How does a protein loop grip a surface where greasy side chains, exposed backbone and charges of both signs lie close together? That was the problem posed by this site on UPF0235 protein AMS20_00905, from Gemmatimonadales. The binder was a nanobody, numbered here sequentially along its chain.

Target sequence: MQFHVQPRASRTEVVGWHGDAIKVRLAAPPVDGTANAALLTFLADTLDVPRTSVHLVSGSTSRRKRIAITGRSVEEAYRALGLA

Starting nanobody: QVQLVESGGGSVQAGGSLRLSCAASGNISSFFPMGWFRQAPGKEREGVAALRVATGRTYYADSVKGRFTVSLDNAKNTVYLQMNSLKPEDTALYYCAARKRAIAGSLLSESAYDYWGQGTQVTVSA

Predicted complex (target, then binder):
């Protein structure tokens, strides 16, 4: 799944779509390691899956990130994020 | 536009039970959480219970754990709060709340929610 991340927000929340990517505001400093960890933790908690089920595939230093999620279908993930 | 309508409030003696309902209009299946809050006279509104709609995961304030149960009826777009072993301290105006998009943090926090009902009164006599 692809995400467009906006760091330094007051709270972590799904905002909607940015093109074909899911737009997420992220309550994390723009330090990539911290922001990436915050995003992966948010997704694991939201989808109710183990943290090990959520992996950053690409975009460690980019606002556009590709994340692999196991244990949920794409449709289940969209529903859990409030996008479906 | 989302509308939330609470019902099932009333008066009951201590030790009794009540079941609150929150009927939602619109696309409830897209809600991230729905929650129950309460406000006693002269106090701040506090979170009581919450439910993530898509996963069914539930959350409770410590003061109600083991006594209150939140549940969902998808077919009716309705969230319930079953309240057992009621105490006079449970007397309050009870609100239903909802949010459409996923958010981090406590789902027992008012800031997690965008839509609010009008409230239903619960009164527990000693």
């Amino acid at each position: 799944m692809q995400f467009h991340v906006q760091p330094r927000a007051s709270r972590t929340e799904v905002v909607g779509w940015h093109g074909d990517a899911i737009k997420v505001r992220l309550a994390a400093p723009p330090v990539d390691g911290t922001a990436n960890a915050a995003l992966l933790t948010f997704l694991a908690d939201t989808l109710d899956v183990p943290r090990t089920s959520v992996h950053l595939v690409s975009g460690s230093t980019s606002r556009r990130k590709r994340i692999a999620i196991t244990g949920r279908s794409v449709e289940e993930a969209y529903r859990a994020l409030g996008l479906a | 536009q989302v509308q939330l309508v609470e019902s099932g409030g009333g008066s009951v003696q201590a030790g009794g039970s009540l079941r609150l309902s929150c009927a939602a209009s619109g696309n409830i299946s897209s809600f991230f959480p729905m929650g129950w809050f309460r406000q006693a006279p002269g106090k701040e509104r506090e979170g009581v219970a919450a439910l993530r709609v898509a996963t069914g995961r539930t959350y409770y304030a410590d003061s109600v754990k083991g006594r209150f149960t939140v549940s969902l009826d998808n077919a009716k777009n309705t969230v319930y709060l079953q309240m057992n072993s009621l105490k006079p301290e449970d007397t309050a105006l009870y609100y239903c709340a909802a949010r459409k998009r996923a958010i981090a943090g406590s789902l027992l926090s008012e800031s997690a929610y965008d839509y609010w009902g009008q409230g239903t009164q619960v009164t527990v006599s000693a």

At the outset, the binder's CDR3 loop lay against the target strand around Glu13 and Val14, and also reached target Phe42 and Leu81 to Leu83. CDR2 met the target's acidic Asp45 and Asp48 and the helix carrying Arg79 and Ala80, while Phe32 of CDR1 rested on target Thr46.

Each candidate was compared with the parent sequence, meaning the best design up to that point. All structures and outcomes came from computer models, and none was checked by experiment.

## Candidate 1

With p.Ser29His + p.Ser30Leu + p.Ala54Asn + p.Arg101Ser, predicted binding was much weaker. The two CDR1 serines had only grazed the target, but binder Ala54 had sat against target Arg79 and Ala80, and binder Arg101 against target Val14, Gly82 and Leu83. Shortening that arginine plausibly cost nonpolar contact, although no reliable complex emerged to confirm it.

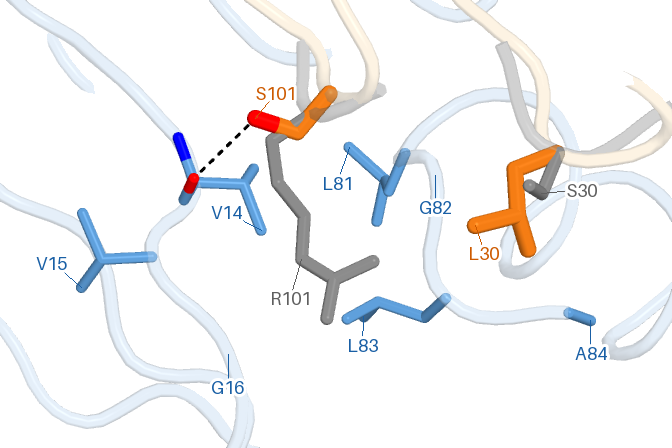
The p.Arg101Ser and p.Ser30Leu changes near target Val14, Gly82 and Leu83, with old side chains in gray, new ones in orange and target residues in blue. Here and below, any dashes link polar atoms that lie close in one sampled model; the discussion ignores those that don't recur across predictions.

## Candidate 2

The pair p.Ala54Leu + p.Ile103Tyr was computed to be strongly unfavorable. Binder Ile103, in CDR3, had lain against target Arg11 and Glu13. Both replacements added bulk at existing contacts, so crowding was a possible cause, but the model could not place this nanobody with confidence.

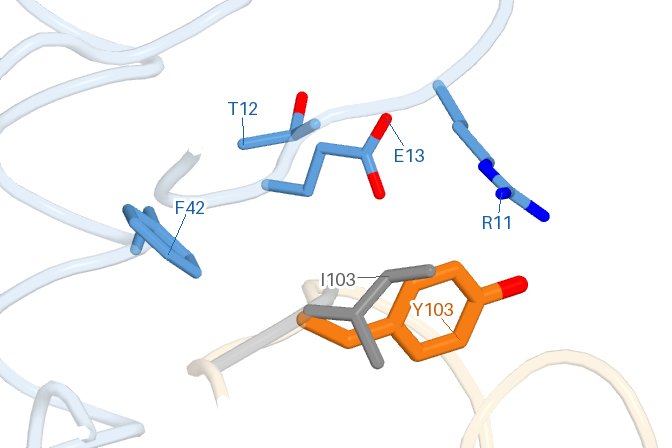
The p.Ile103Tyr change beside target Arg11, Thr12 and Glu13.

## Candidate 3

For p.Arg101Lys + p.Ile103Arg, the predicted effect was negative. Binder Lys101 merely brushed the patch that arginine had covered, and lost the hydrogen bond to the backbone of target Gly82. Binder Arg103 put a positive charge near target Arg11, a likely source of repulsion. The nanobody shifted, gaining some contacts but losing those of its Phe32 and Ala54.

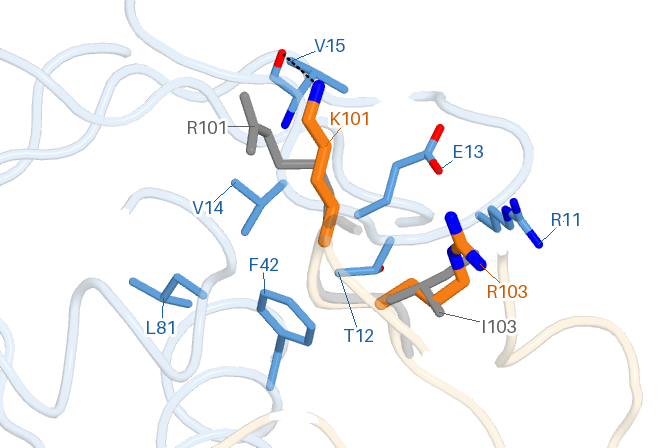
The p.Arg101Lys and p.Ile103Arg changes with target Arg11, Glu13, Val14 and Val15.

## Candidate 4

The nanobody carrying p.Arg52Asn + p.Ala54Asn was predicted to bind far more weakly. Binder Arg52 had formed a salt bridge and a backbone hydrogen bond with target Asp45, and the shorter, neutral asparagine kept neither. Binder Asn54 retained target Ala80 but lost Arg79. New hydrogen bonds from CDR3 to target Arg11 apparently did not compensate, and neither change could be blamed alone.

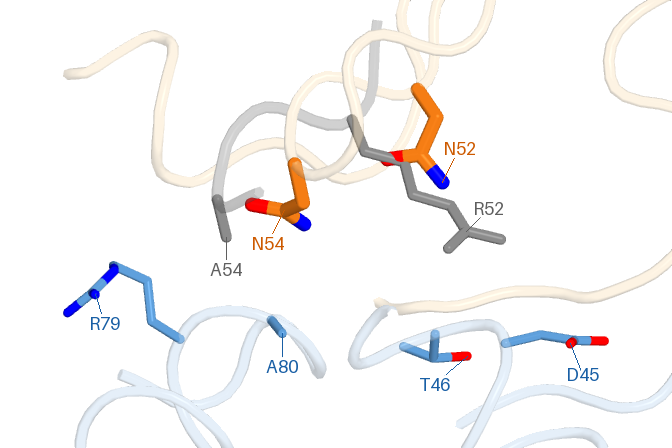
The p.Ala54Asn and p.Arg52Asn changes facing target Asp45, Arg79 and Ala80.

## Candidate 5

Predicted binding fell sharply with p.Arg52Ala + p.Ala54Gly + p.Arg99Lys + p.Ala104Ser. In CDR3, Arg99 had paired with target Glu13, while Ala104 had made a backbone hydrogen bond with target Thr12 and touched target Phe42. A hydroxyl might have suited that aromatic neighbor poorly, but with four changes and no dependable pose, the cause stayed open.

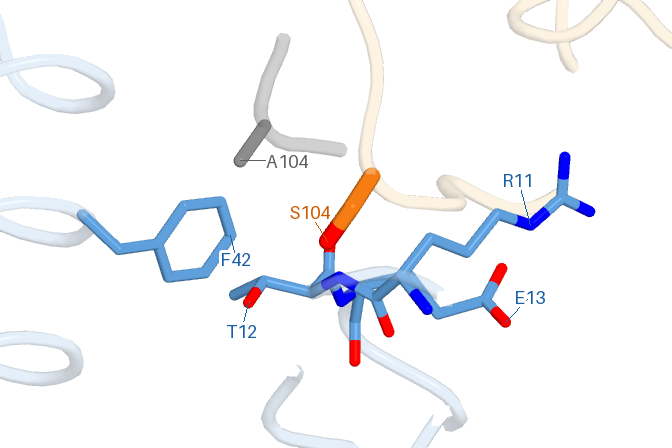
The p.Ala104Ser change, laid onto the parent's pose, near target Thr12 and Phe42.

## Candidate 6

The predicted effect of p.Arg52Phe + p.Arg101Val was strongly negative. Phenylalanine could not reproduce the polar bonds to target Asp45, and valine, though hydrophobic, may have been too short to span target Val14 and Leu83. These remained inferences, since the modelled placement was uncertain.

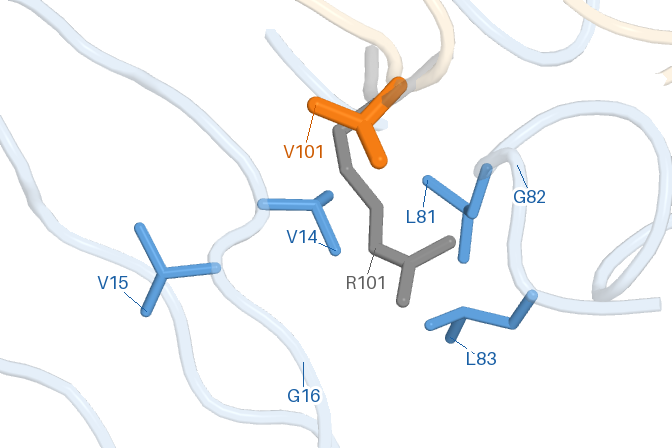
The p.Arg101Val change near target Val14, Gly82 and Leu83.

## Candidate 7

With p.Ser29Gly + p.Ala54Ser, predicted binding was essentially unchanged. Neither new residue held a lasting contact, so the binder gave up the packing of Ala54 on target Arg79 and Ala80, while its Arg101 gained a hydrogen bond to the backbone of target Val15. The alanine's contact therefore seemed dispensable, at least with a small replacement. The parent sequence was retained.

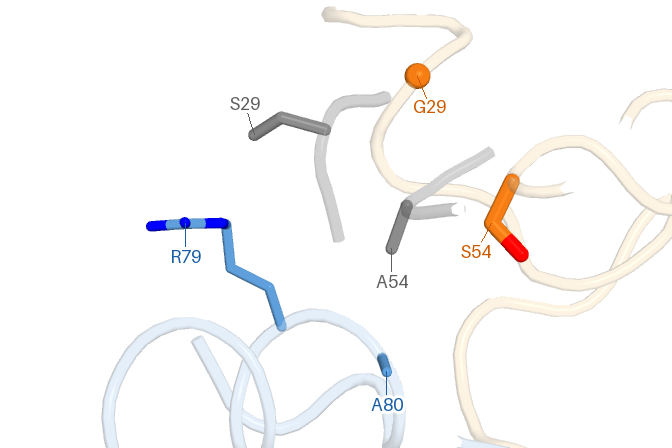
The p.Ala54Ser and p.Ser29Gly changes with target Arg79 and Ala80.

## Candidate 8

The combination p.Lys100Ile + p.Arg101Ser was computed to be unfavorable. Binder position 100 skimmed target Gly82 with either side chain. Binder Ser101 touched target Val14 and hydrogen-bonded to its backbone, but no longer reached Gly82 or Leu83. A new hydrogen bond seemed a poor exchange for broad coverage of this patch.

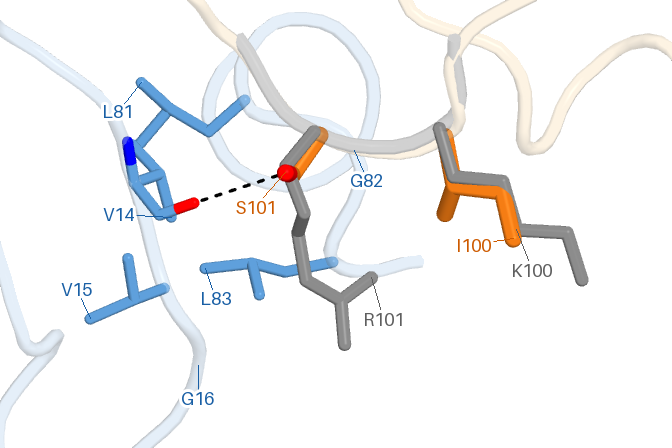
The p.Arg101Ser and p.Lys100Ile changes near target Val14, Gly82 and Leu83.

## Candidate 9

A far weaker interaction was predicted for p.Ser30His + p.Arg52Val + p.Arg99Asn + p.Arg101Phe. The binder lost three positive charges, including the partners of target Asp45 and Glu13, and placed a rigid ring where the flexible Arg101 had been. No trustworthy pose was found, leaving these possible costs unresolved.

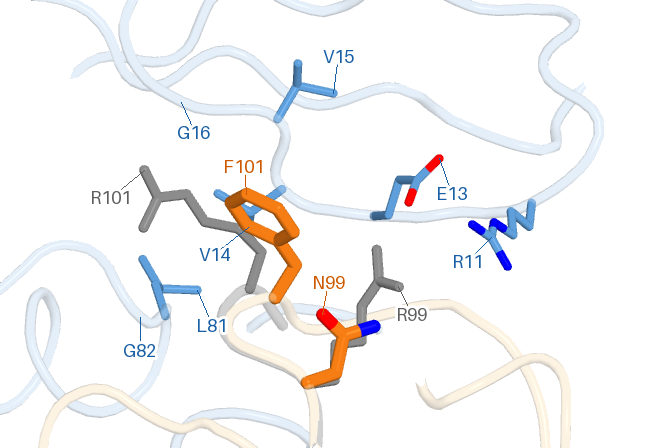
The p.Arg101Phe and p.Arg99Asn changes, laid onto the parent's pose, near target Arg11, Glu13 and Val14.

## Candidate 10

The changes p.Arg57Lys + p.Ala102Trp proved highly unfavorable in the computation. Binder Arg57 had formed a salt bridge with target Asp48, and lysine preserved its charge. Binder Ala102, however, had nestled among target Val14, Phe42 and Leu81, with backbone hydrogen bonds to both Val14 and Leu81. Tryptophan probably could not fit there, although no convincing complex was available to inspect.

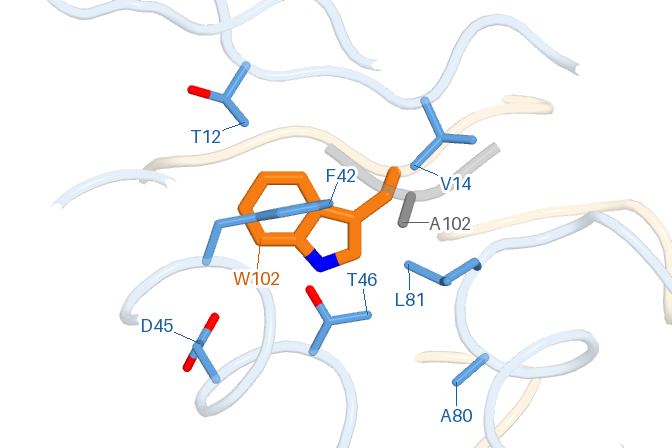
The p.Ala102Trp change among target Val14, Phe42 and Leu81.

## Candidate 11

With p.Arg52Ala + p.Arg101Leu, predicted binding was stronger. Binder Leu101 gave up the hydrogen bond to target Gly82 but packed against target Val14, Val15, Gly82 and Leu83. Its length and branching appeared to match this largely nonpolar patch without bringing a charge into it. Binder Ala52 had no stable contact, so the salt bridge to target Asp45 was not essential in this setting. This candidate became the parent sequence.

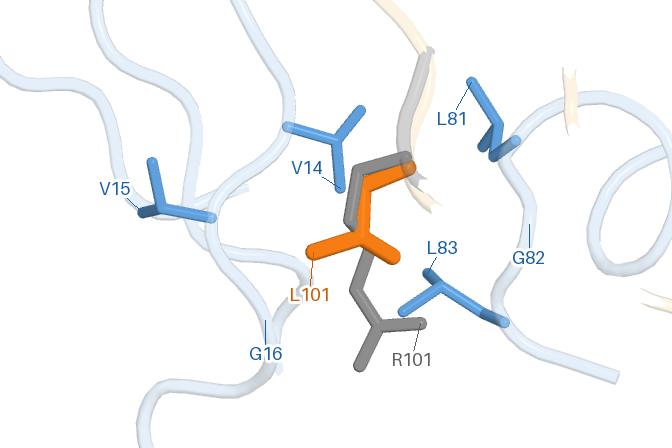
The p.Arg101Leu change with target Val14, Val15, Gly82 and Leu83.

## Candidate 12

The p.Phe32Ile + p.Ile103Gln candidate was predicted to bind much more weakly. Binder Ile32 touched target Ala80, Leu81 and Gly82 instead of Thr46, while binder Gln103 kept the same neighbors, target Arg11 and Glu13. Losing the ring's contact with Thr46, or the nonpolar surface of Ile103, might have mattered, but the contacts did not readily explain so large a drop.

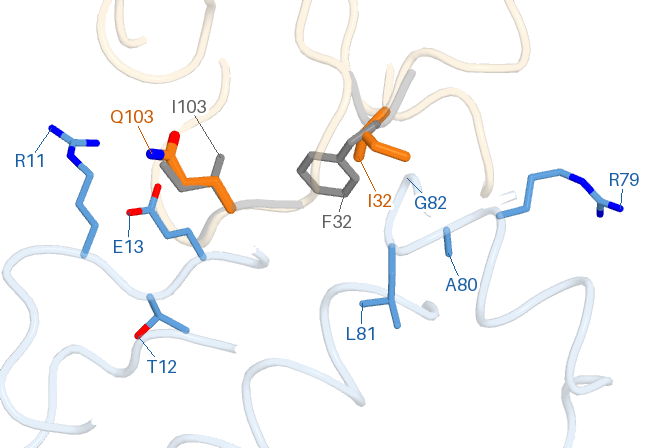
The p.Ile103Gln and p.Phe32Ile changes near target Arg11, Glu13, Ala80 and Leu81.

## Candidate 13

For p.Phe32Pro + p.Ser111Leu, the predicted effect was severely negative. Binder Pro32 lost touch with target Thr46 and may also have distorted CDR1. In CDR3, Leu111 preserved the hydrogen bond from its backbone to target Arg11. Even with a new bond from binder Ser30 to the backbone of target Ala84, removing the phenylalanine again coincided with a loss.

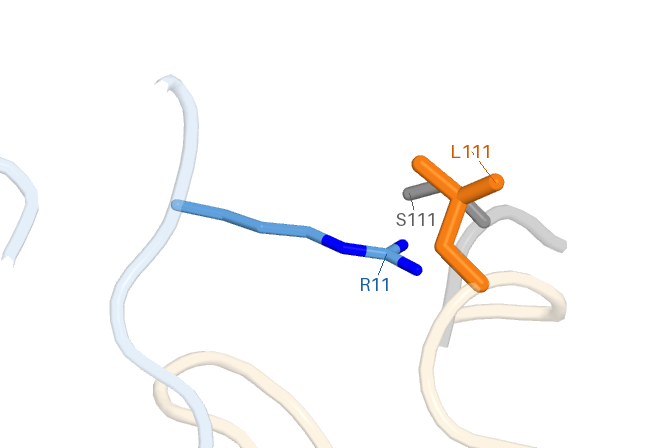
The p.Ser111Leu change beside target Arg11.

## Candidate 14

The CDR2 changes p.Ala52Lys + p.Arg57Lys were computed to be favorable. Where alanine had offered nothing, binder Lys52 hydrogen-bonded to the backbone of target Asp45 and formed a salt bridge with target Asp48. Binder Lys57 now just packed against Asp48, and binder Thr55 gained a hydrogen bond to it. The salt bridge had thus moved from position 57 to 52, within a richer network that plausibly explained the gain. Both changes entered the parent sequence.

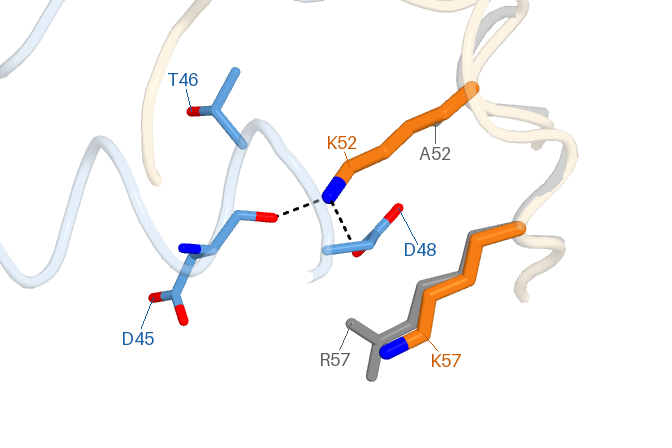
The p.Ala52Lys and p.Arg57Lys changes facing target Asp45, Thr46 and Asp48.

## Candidate 15

With p.Pro33Leu + p.Arg99Lys + p.Ser111Asp + p.Ala112Lys, the nanobody was predicted to bind more tightly. The contacts hardly moved. Binder Lys99 still paired with target Glu13 and still lay near the like charge of target Arg11. Binder Asp111 kept its backbone bond to Arg11, Lys112 brushed that same residue, and Leu33 made no lasting contact. An acid near Arg11 may have improved the charge balance, but no single change could be credited. All four were carried forward.

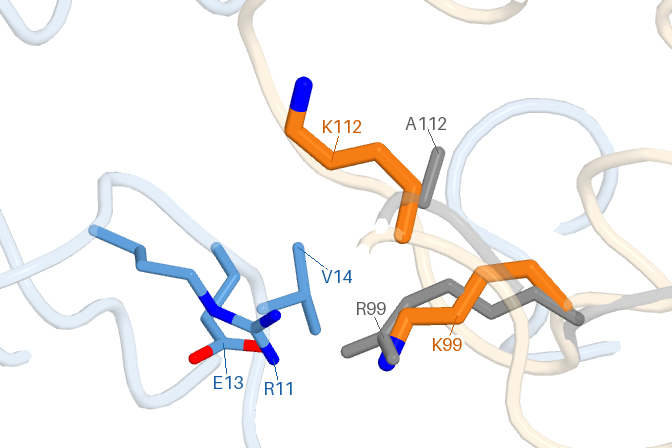
The p.Arg99Lys and p.Ala112Lys changes near target Arg11 and Glu13.

## Candidate 16

Predicted binding was weaker for p.Phe32Val + p.Lys52Ser. Binder Val32 left target Thr46 and only skimmed target Arg79 to Gly82. Binder Ser52 lost the bonds to target Asp45 and Asp48, and binder Thr55 and Lys57 let go of Asp48 too. This suggested that Lys52 helped organize the CDR2 network, though the missing ring could also have contributed.

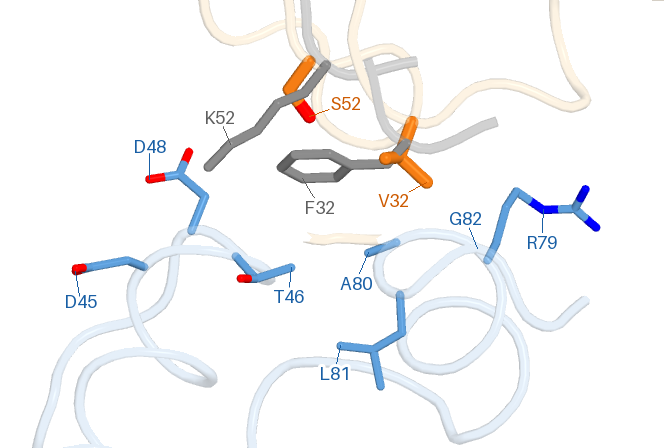
The p.Phe32Val and p.Lys52Ser changes with target Asp45, Thr46, Asp48 and Ala80.

## Candidate 17

The set p.Phe32Trp + p.Ala54Asn + p.Tyr59Arg + p.Lys100Pro had a strongly negative predicted effect. Binder Trp32 kept target Thr46 and added contacts with target Ala80 and Leu81, and binder Asn54 stayed against the helix. Yet binder Pro100 lost the hydrogen bond that Lys100 had by then formed with the backbone of target Gly82, and Arg59 lost a faint contact with target Asp48. The unchanged Lys52 and Thr55 also lost their polar bonds to the target, perhaps because larger neighbors displaced CDR2.

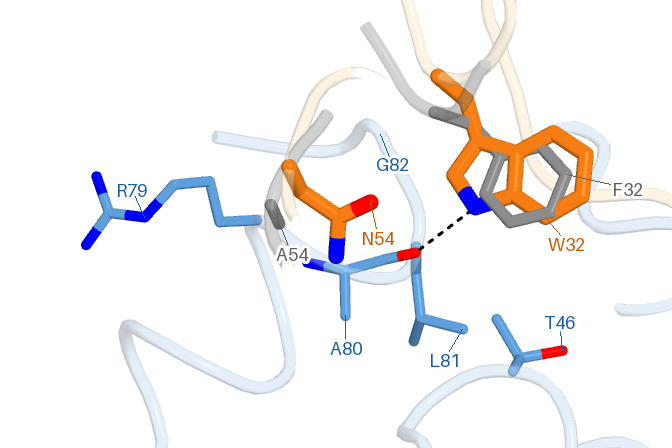
The p.Phe32Trp and p.Ala54Asn changes near target Thr46, Arg79, Ala80 and Leu81.

## Candidate 18

With p.Lys57Asn + p.Lys99His + p.Ala102His + p.Ile103Trp, predicted binding was far weaker. The binder lost the lysines facing target Asp48 and Glu13, and gained rings at two positions lying close against the target strand. Crowding at binder position 102 was again plausible, but the pose was too uncertain to tell.

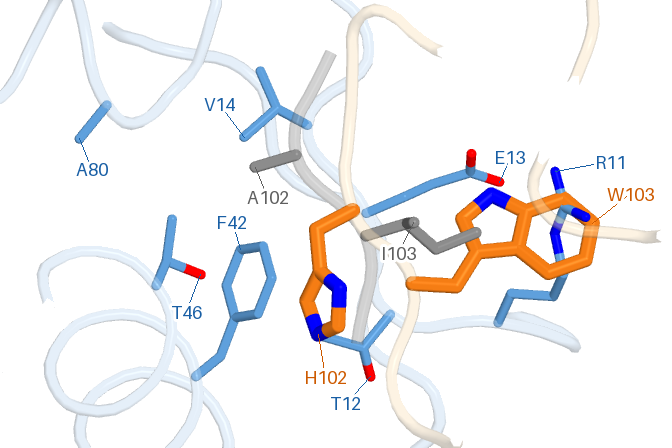
The p.Ala102His and p.Ile103Trp changes, laid onto the parent's pose, near target Arg11, Glu13, Val14 and Phe42.

## What the target asked of a binder

The best design was candidate 15, which had a confidently modelled interface and was predicted to bind far more tightly than the starting nanobody. Relative to the start, it carried p.Pro33Leu + p.Arg52Lys + p.Arg57Lys + p.Arg99Lys + p.Arg101Leu + p.Ser111Asp + p.Ala112Lys.

Final nanobody: QVQLVESGGGSVQAGGSLRLSCAASGNISSFFLMGWFRQAPGKEREGVAALKVATGKTYYADSVKGRFTVSLDNAKNTVYLQMNSLKPEDTALYYCAAKKLAIAGSLLSEDKYDYWGQGTQVTVSA

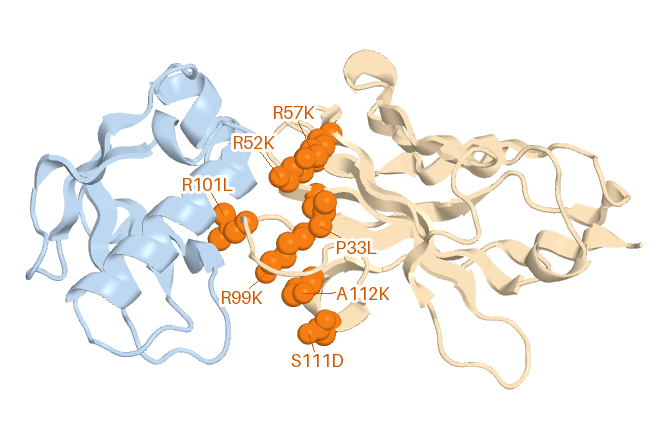
The whole final complex, with the target in pale blue, the binder in pale orange and side chains that differ from the start as orange spheres.

The predictions favored a CDR3 whose backbone bonded to target Thr12, Val14 and Leu81, with small alanines at binder positions 102 and 104 against target Phe42. Beside them, they favored binder Leu101 over the patch at target Val14, Val15 and Leu83, Ile103 against target Arg11 and Glu13, and a positive side chain at 99 for target Glu13. In CDR2, they favored Lys52 reaching target Asp45 and Asp48, supported by Thr55 and Lys57, with a small residue at 54. In CDR1, they favored keeping Phe32 on target Thr46.

Because changes always came in groups, the cautions were inferences too. The predictions argued against rings at binder positions 102 and 103, anything larger than serine at 54, short or polar substitutes for Leu101, and replacing Phe32, even with a residue that touched more of the target.